Engineer: The target is a DUF1344 domain-containing protein from Phyllobacteriaceae: MKKTLATAAALLALVGSAYAATVAGKIEAIDPATKSITLDDGKIYQLPPEASLTHLKVGAKVNVTVDDKTGTVTSIAKGS

The starting antibody Fv, numbered sequentially along each chain, is: VH: EVQLVESGGGLVQPGGSLRLSCAASGFTFSDYAMSWVRQAPGKGLEWVSLILLFGNTFYADSVKGRFIISRDNSKNTLYLQMNSLRAEDTAVYYCARIFSVFSLDVWGQGTTVTVSS VL: DIQLTQSPSFLSASVGDRVTITCRASQGIGNYLAWYQQKPGKAPKLLIYGASKLHSGVPSRFSGSGSGTEFKLTISSLQPEDFATYYCQQYSYSRTITFGQGTRLEIK

Predicted starting complex, target first:
């Protein structure tokens, strides 16, 4: 069973704050073919190949953490 | 069965205004971001504007401040309000549905706007 | 402000030929590139998205490749109905869409 990137704490602990940026937004699109999501800021966020998309929903508010060097999502957490 | 049908094109003088409509059918309109793309006679494709599911809008620099994209999900309709029209706005205007990573998978047949004195 | 440059701008080829059209981006765009076919008097039709993904209903003789700044559309065996203008298209992280200038493919 694939899981969403609910491993945010482990990935943030690995990289630290200097290599991570967090973006808050509402999910506009979930794209399994490219393994990416789009937020309401109009930007596409690339997930790693192993990530599960099954727990993500269009319209959900999320906090997305990205690796500053690669631009790849390291975690997605429920936002408020 | 998936269709987009543009309307509202015509002949307009420079400085005038025109409102384009795009009627969507055969799919859940509110699930898709939408775009306008234009093509001047004998020229290539030029992106005009897009609107996301929840209303955020983006524009090409050439139309910013003059054109307003909007949608009415209850009517399955996309709009383009064009103000302060110029000769270089003369084109066929296409309505398009945004698909994977902002590719455009469904297009209307276009409506022609001619801006001429 | 990403520019896409297609080459060649014009191509003459025979039925059965393998043809390749190149699209170069002024900056890296990952694989966020699409290809379109447009016949005279008609709206464009999506062929390829995500650089290499074949859109539903598109013949398998069409393929896309590349990433970053250089992308190619290949038709493995040209058919009479493939006579058209082809455009590449990207979506930048600055929330703008741009198209290449087009490649007109004509039958020799």
């Amino acid at each position: 069973m694939k899981k969403t990137l609910a491993t945010a704490a482990a990935l943030l602990a690995l990289v630290g704050s200097a290599y991570a940026a967090t973006v808050a937004g509402k999910i506009e699109a979930i794209d399994p073919a490219t393994k990416s999501i789009t937020l309401d800021d109009g930007k596409i966020y690339q997930l790693p190949p192993e990530a599960s998309l099954t727990h993500l929903k269009v319209g959900a508010k999320v906090n997305v953490t990205v690796d500053d060097k690669t631009g790849t999502v390291t975690s997605i957490a429920k936002g408020s | 069965e998936v269709q987009l049908v543009e309307s509202g094109g015509g002949l307009v003088q420079p400085g005038g205004s025109l409102r384009l409509s795009c009627a969507a059918s055969g799919f859940t309109f509110s699930d898709y971001a939408m775009s306008w793309v234009r093509q001047a006679p004998g020229k290539g494709l030029e992106w005009v504007s897009l609107i996301l599911l929840f209303g955020n809008t983006f524009y090409a620099d050439s139309v910013k401040g003059r054109f307003i994209i909007s949608r009415d999900n209850s009517k399955n309709t996309l709009y383009l309000q064009m103000n302060s029209l110029r000769a270089e706005d003369t084109a066929v205007y296409y309505c398009a549905r945004i698909f994977s990573v902002f590719s455009l998978d469904v297009w209307g047949q276009g409506t022609t706007v001619t801006v001429s004195s | 402000d990403i520019q896409l440059t297609q080459s060649p701008s014009f191509l003459s080829a025979s039925v059965g030929d393998r043809v390749t059209i190149t699209c170069r981006a002024s900056q890296g765009i990952g694989n966020y590139l699409a290809w379109y076919q447009q016949k005279p008097g008609k709206a464009p039709k999506l062929l390829i998205y995500g650089a290499s993904k074949l859109h539903s209903g598109v013949p398998s003789r069409f393929s896309g490749s590349g990433s970053g700044t250089e992308f190619k559309l290949t038709i493995s065996s040209l058919q009479p109905e493939d006579f058209a203008t082809y455009y590449c298209q990207q979506y930048s992280y600055s929330r703008t869409i741009t198209f290449g200038q087009g490649t007109r493919l004509e039958i020799k």

How does it sit?

Analyst: Every structure and binding outcome here is computed rather than measured. CDR-H2 lies against target K26, E28, D40, G42 and G59, with VH L53 and F54 hydrogen-bonding to E28 through their backbones. CDR-H3 reaches target D31, T34, T38 and I44. VL Y32, Y91 and Y93 also gather around that I44, while VL K53 touches target A33.

Engineer: Evaluate how VH A33F with VL Y93W affects this binder.

Analyst: It probably outperforms the start, and becomes the parent. In CDR-H1, VH A33 has no stable contact, whereas phenylalanine covers target E28, A29 and T38. In CDR-L3, VL W93 gives up tyrosine's contact with target I44 and only grazes K43. Filling space over the target's strands is the likelier benefit, though neither substitution is tested alone.

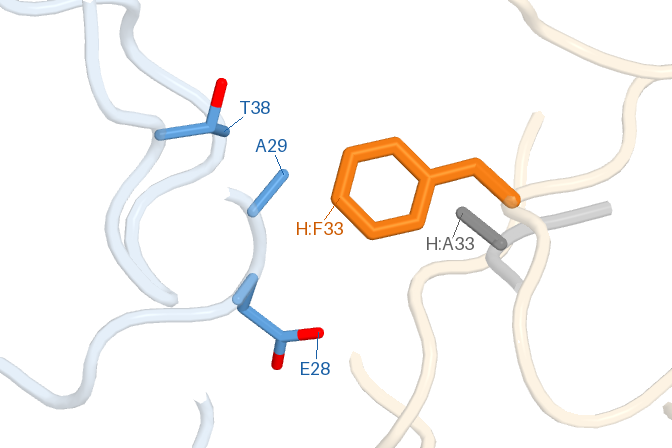
VH A33F beside target E28, A29 and T38, with the old side chain gray, the new one orange and target residues blue. Only one of the repeated predictions is pictured each time, with dashes for its possible hydrogen bonds; only those that persist from model to model count as bonds in the text.

Engineer: Is VH F33M with VH N56Y expected to keep, gain or lose binding?

Analyst: Likely to lose a great deal, with no reliable pose. Flexible methionine replaces the ring over target A29, and a bulky tyrosine replaces the asparagine bonded to target D40's backbone. Lost packing or crowding could be responsible.

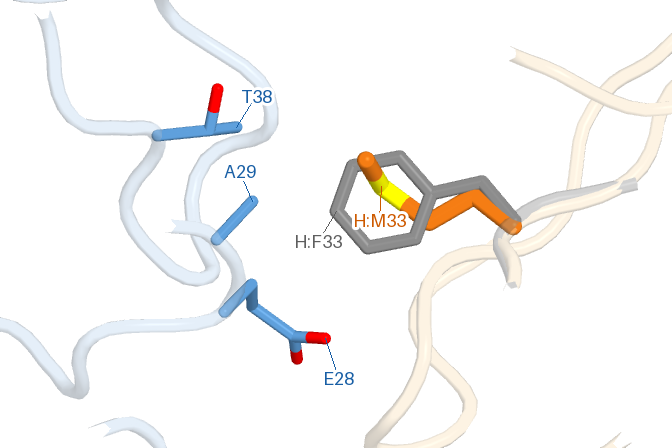
VH F33M overlaid on the parent's pose, near target E28, A29 and T38.

Engineer: Give me a call on VH F58N with VH V101Y: keep, cut or indifferent?

Analyst: Cut; predicted binding worsens sharply. VH N58 loses phenylalanine's contacts with target D41 and G42. VH Y101 rests on target A29, abandoning valine's packing on T34 and I44 and its backbone bond to D31. The pose shifts, pulling VH F33 off target A29 and VH F54 off target V58 and G59. Tyrosine may be too large for valine's place.

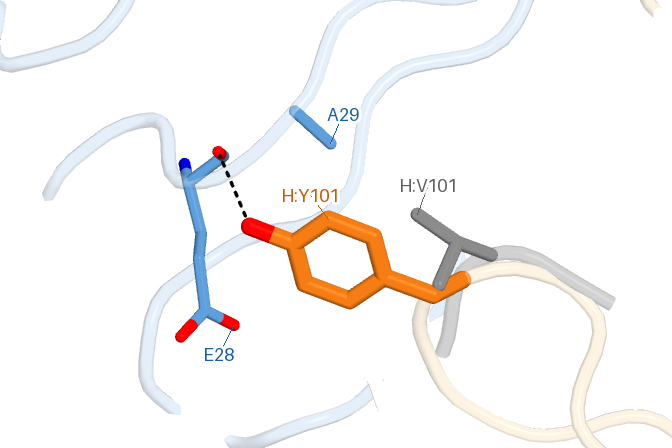
VH V101Y near target E28 and A29, with the old binder overlaid on the new pose.

Engineer: Evaluate VH L53M with VL Y91N: better, worse or equivalent?

Analyst: A much worse binder, by prediction. VH M53 keeps the backbone bond to target E28, but its side chain moves from E28 to V58. VL Y91 bonds to target G42's backbone and lies against G42 and I44, while asparagine merely brushes I44. It seems too short to do the ring's work.

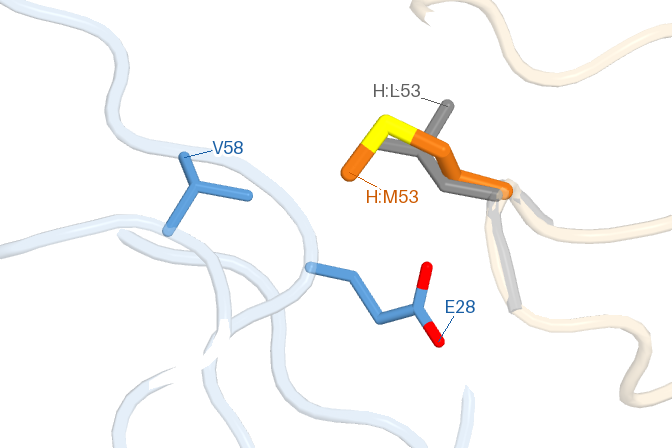
VH L53M with target E28 and V58.

Engineer: How does VH N56S with VL N31I compare with the parent?

Analyst: It probably outperforms it, and both substitutions carry forward in the new parent. VH S56 preserves the bond to target D40's backbone with a smaller side chain. In CDR-L1, VL N31 has no lasting contact, but isoleucine meets target T34. Threonine's methyl group suits a nonpolar neighbor, which may explain the gain.

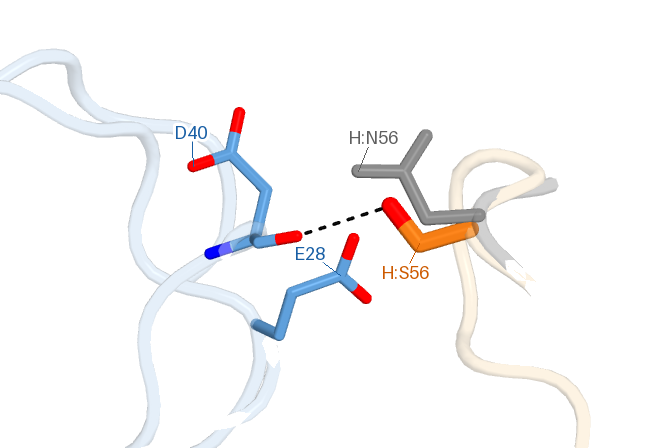
VH N56S with target E28 and D40.

Engineer: Should VH F54R with VH F102Q keep, gain or lose binding?

Analyst: Likely to lose heavily, and no dependable pose emerges. In the parent, VH F54 spreads across target K26, E28, V58 and G59, and VH F102 covers target T38 and I44. Polar replacements probably suit these surfaces poorly, and arginine could also repel target K26.

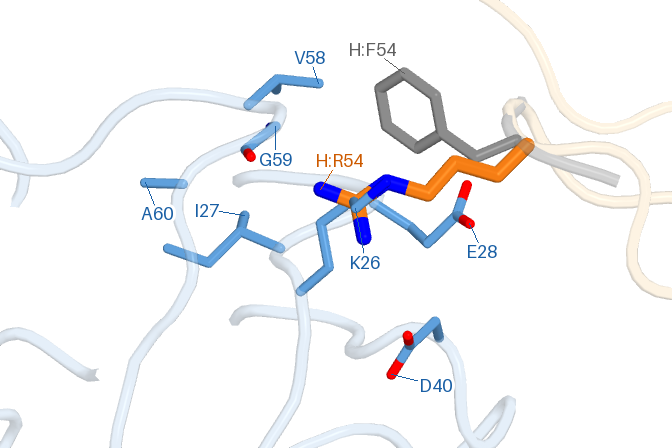
VH F54R overlaid on the parent's pose, near target K26, E28, V58 and G59.

Engineer: Your call on VH L53V with VL K53Y?

Analyst: Cut; modelled binding worsens. Both positions keep their hydrogen bonds but lose their packing, VH V53 against target E28 and VL Y53 against target A33. VH V101 gains a backbone bond to target D31, apparently too little to compensate. Side-chain fit seems to matter even when the bonds survive.

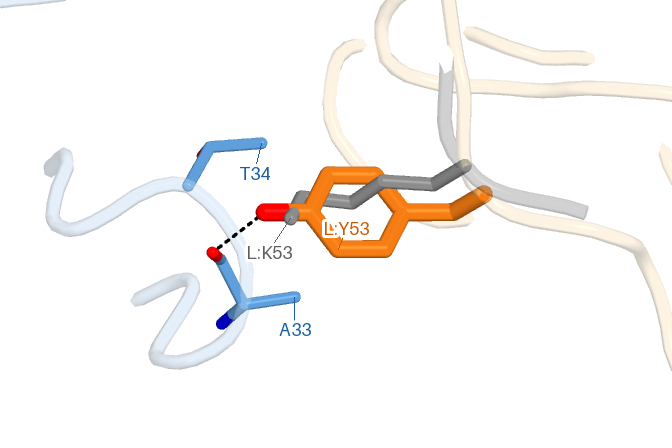
VL K53Y with target A33 and T34.

Engineer: VH S100I with VH V101I: better, worse or equivalent?

Analyst: A worse binder, as modelled. VH I100 touches target D31 but cannot replace serine's hydrogen bond, plausibly leaving that carboxylate short of a partner. VH I101 retains valine's contacts with target T34 and I44. Elsewhere, VH F54 loses its backbone bond to target E28, and VL K53 its packing on target A33.

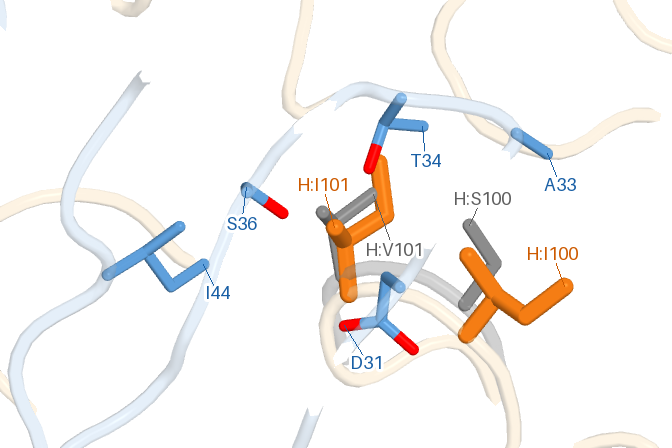
VH S100I and V101I with target D31, T34 and I44.

Engineer: Evaluate VL I31K with VL W93Y against the parent.

Analyst: It probably underperforms. VL K31 loses isoleucine's contact with target T34, while either ring at VL 93 only skims target K43. VH V101 again picks up a backbone bond to target D31. The lost T34 contact is the more plausible cause.

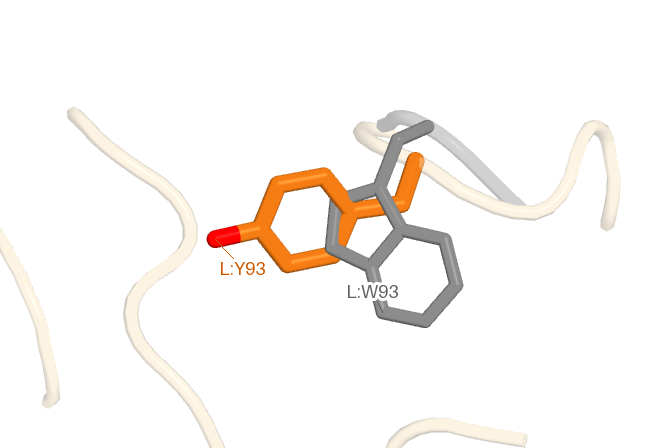
VL W93Y, with no target residue close enough to draw.

Engineer: What is expected of VH F54Y with VH F102G: keep, gain or lose?

Analyst: Likely to lose much of its binding, with no trustworthy pose. Tyrosine adds a hydroxyl to the ring beside target V58 and G59. Glycine removes the whole side chain covering target T38 and I44 and may loosen CDR-H3. That looks more damaging, but the pair leaves tyrosine's own effect unknown.

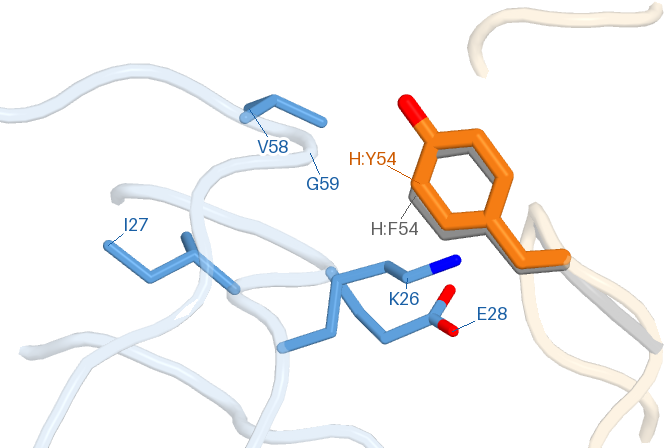
VH F54Y with target K26, E28, V58 and G59.

Engineer: Keep, cut or indifferent on VH L52R with VL Y32K?

Analyst: Cut; predicted binding falls steeply and the pose is uncertain. VH L52 lies against target E28 and D40, so arginine looks complementary, yet it may not fit leucine's space. VL K32 also removes the ring that rests on target I44 and hydrogen-bonds to Q46.

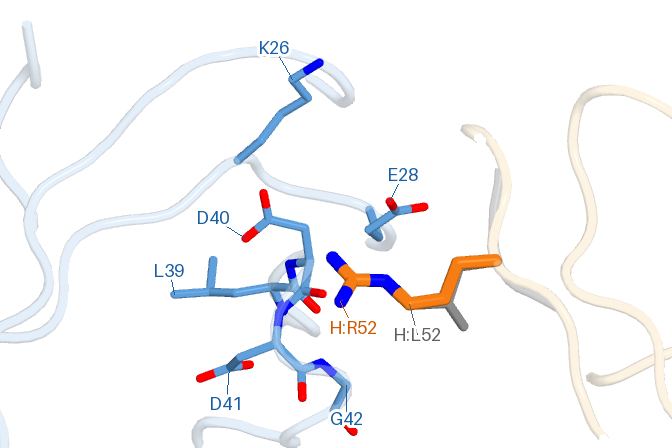
VH L52R overlaid on the parent's pose, near target E28 and D40.

Engineer: Is VH F102H with VL Y91F better, worse or equivalent?

Analyst: Far worse in the prediction, without a settled pose. Histidine puts a smaller, polar ring where VH F102 meets target T38 and I44. VL F91 lacks the hydroxyl that presumably bonds to target G42's backbone. Keeping both positions aromatic appears insufficient.

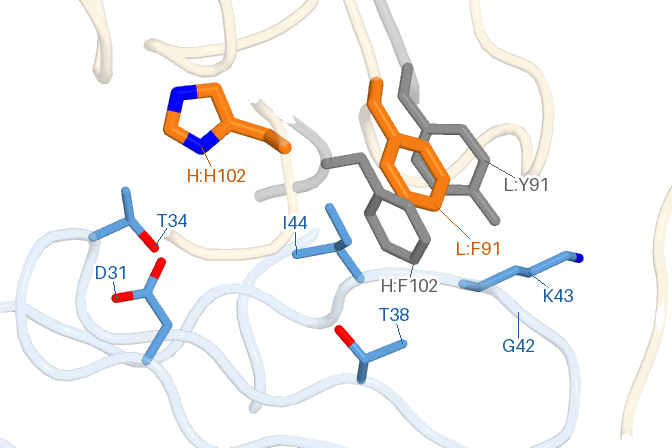
VH F102H and VL Y91F with target T38, G42 and I44.

Engineer: How does VH L53I with VH F54I affect the binder?

Analyst: It probably underperforms the parent badly, with no credible pose. Both side chains stay hydrophobic but now branch next to the backbone. That could disturb the CDR-H2 bonds to target E28, and isoleucine may not span target K26 to G59 as phenylalanine does.

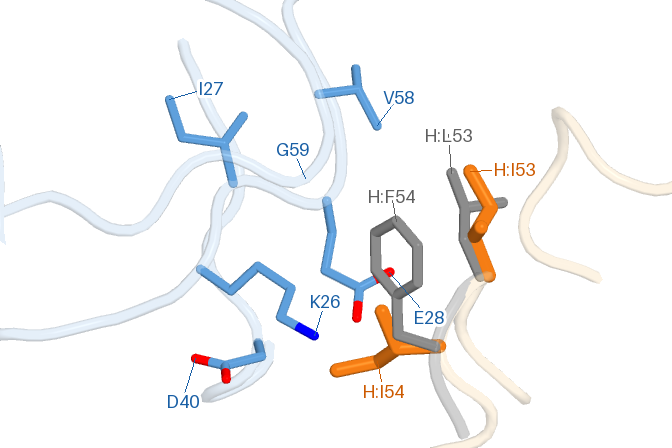
VH L53I and F54I overlaid on the parent's pose, near target K26, E28, V58 and G59.

Engineer: Does VH L53D with VL Y91L stand to keep, gain or lose binding?

Analyst: Likely to lose a lot, and it finds no reliable placement. VH D53 would put a negative charge beside target E28, inviting repulsion. VL L91 offers neither tyrosine's flat face for target G42 and I44 nor its hydroxyl.

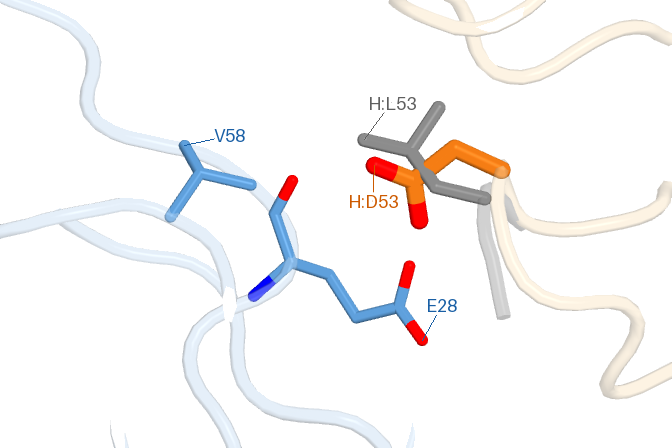
VH L53D overlaid on the parent's pose, near target E28 and V58.

Engineer: Give me a call on VH F33H with VH S100R.

Analyst: Cut; computed binding worsens greatly and the pose is unresolved. VH H33 makes the ring over target A29 and T38 more polar. VH R100 could in principle pair with target D31, but may be too long for a spot that serine already bridges.

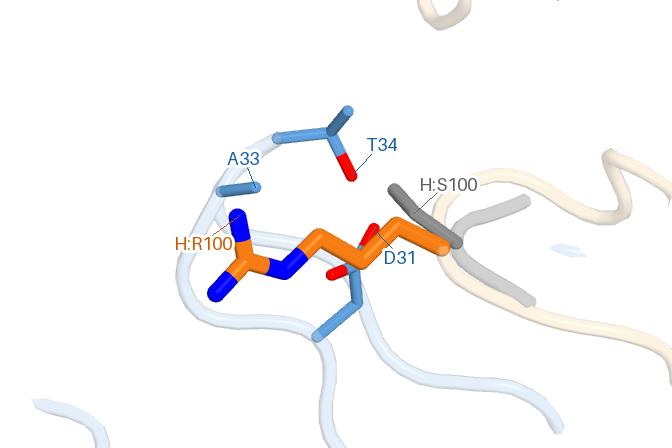
VH S100R overlaid on the parent's pose, near target D31, A33 and T34.

Engineer: Evaluate VH F33I with VH F58L: better, worse or equivalent?

Analyst: A far worse binder by prediction, with no convincing pose. Branched side chains replace flat rings, one over target E28, A29 and T38, the other over target D41 and G42. Alanine and glycine leave shallow surfaces that a ring may cover better.

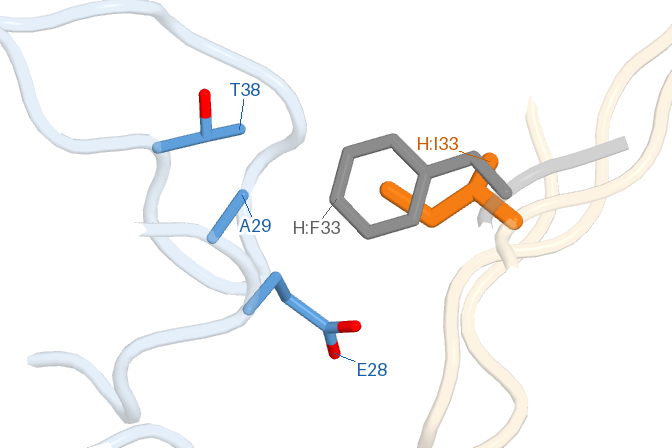
VH F33I with target E28, A29 and T38.

Engineer: How does VH F33A with VH F58N compare with the parent?

Analyst: It probably underperforms by a wide margin, and cannot be placed with confidence. The same two rings go, this time for small side chains. The starting design docks with VH A33, so alanine alone seems an unlikely explanation. Also uncovering target D41 and G42 may be too much.

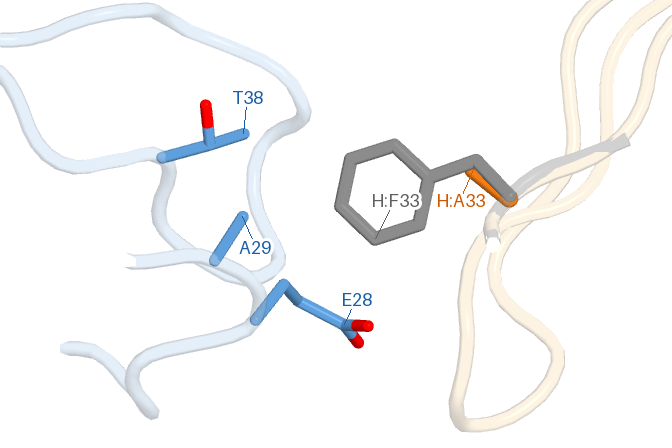
VH F33A overlaid on the parent's pose, near target E28, A29 and T38.

Engineer: Is VL Y32W with VL R95K expected to keep, gain or lose binding?

Analyst: Likely to lose binding. VL W32 touches target T34, I44 and Q46 but lacks tyrosine's bond to Q46, and VL I31 comes off T34. VL R95 bonds to target D41's backbone and lies along G42 and K43, whereas lysine retains only the K43 contact. The larger ring apparently cannot repay these losses.

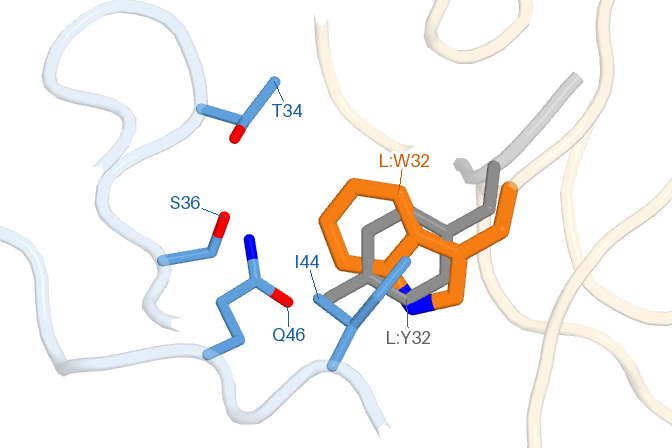
VL Y32W with target T34, I44 and Q46.

Engineer: Which design is best overall?

Analyst: The one carrying VH A33F, VH N56S, VL N31I and VL Y93W. It has a confidently modelled interface and is predicted to bind far better than the start: VH: EVQLVESGGGLVQPGGSLRLSCAASGFTFSDYFMSWVRQAPGKGLEWVSLILLFGSTFYADSVKGRFIISRDNSKNTLYLQMNSLRAEDTAVYYCARIFSVFSLDVWGQGTTVTVSS VL: DIQLTQSPSFLSASVGDRVTITCRASQGIGIYLAWYQQKPGKAPKLLIYGASKLHSGVPSRFSGSGSGTEFKLTISSLQPEDFATYYCQQYSWSRTITFGQGTRLEIK

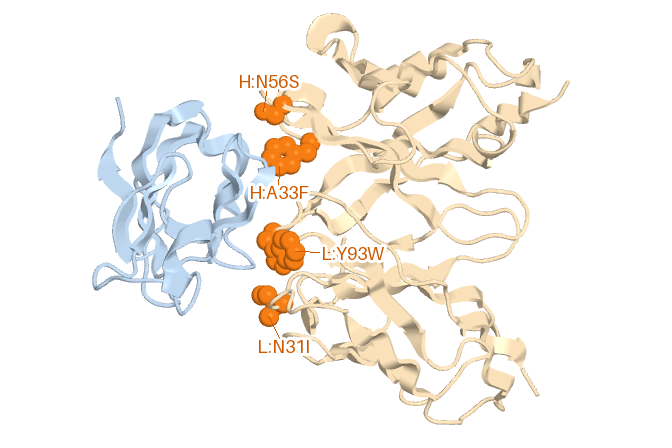
The final complex, with the target pale blue, the binder pale orange and side chains that differ from the start as orange spheres.

Engineer: What does this target want from a binder?

Analyst: Substitutions come in pairs, so each position's preference is an inference. The predictions favor flat nonpolar rings on the target's strands: VH F33 over A29 and T38, VH F54 over K26 and G59, VH F58 over G42, and VH F102 over T38 and I44. They favor leucines at VH 52 and 53 beside target E28, with VH V101 and VL I31 against target T34.

Around that packing, they favor hydrogen-bonding side chains of the right length: VH S56 for target D40's backbone, VH S100 for target D31, VL Y32 for target Q46, and VL K53, Y91 and R95 for the backbones of target A33, D41 and G42, respectively. They disfavor shrinking the rings or making them polar, enlarging VH 100 and 101, putting an acid beside target E28, and adding arginine just because an acidic residue is nearby.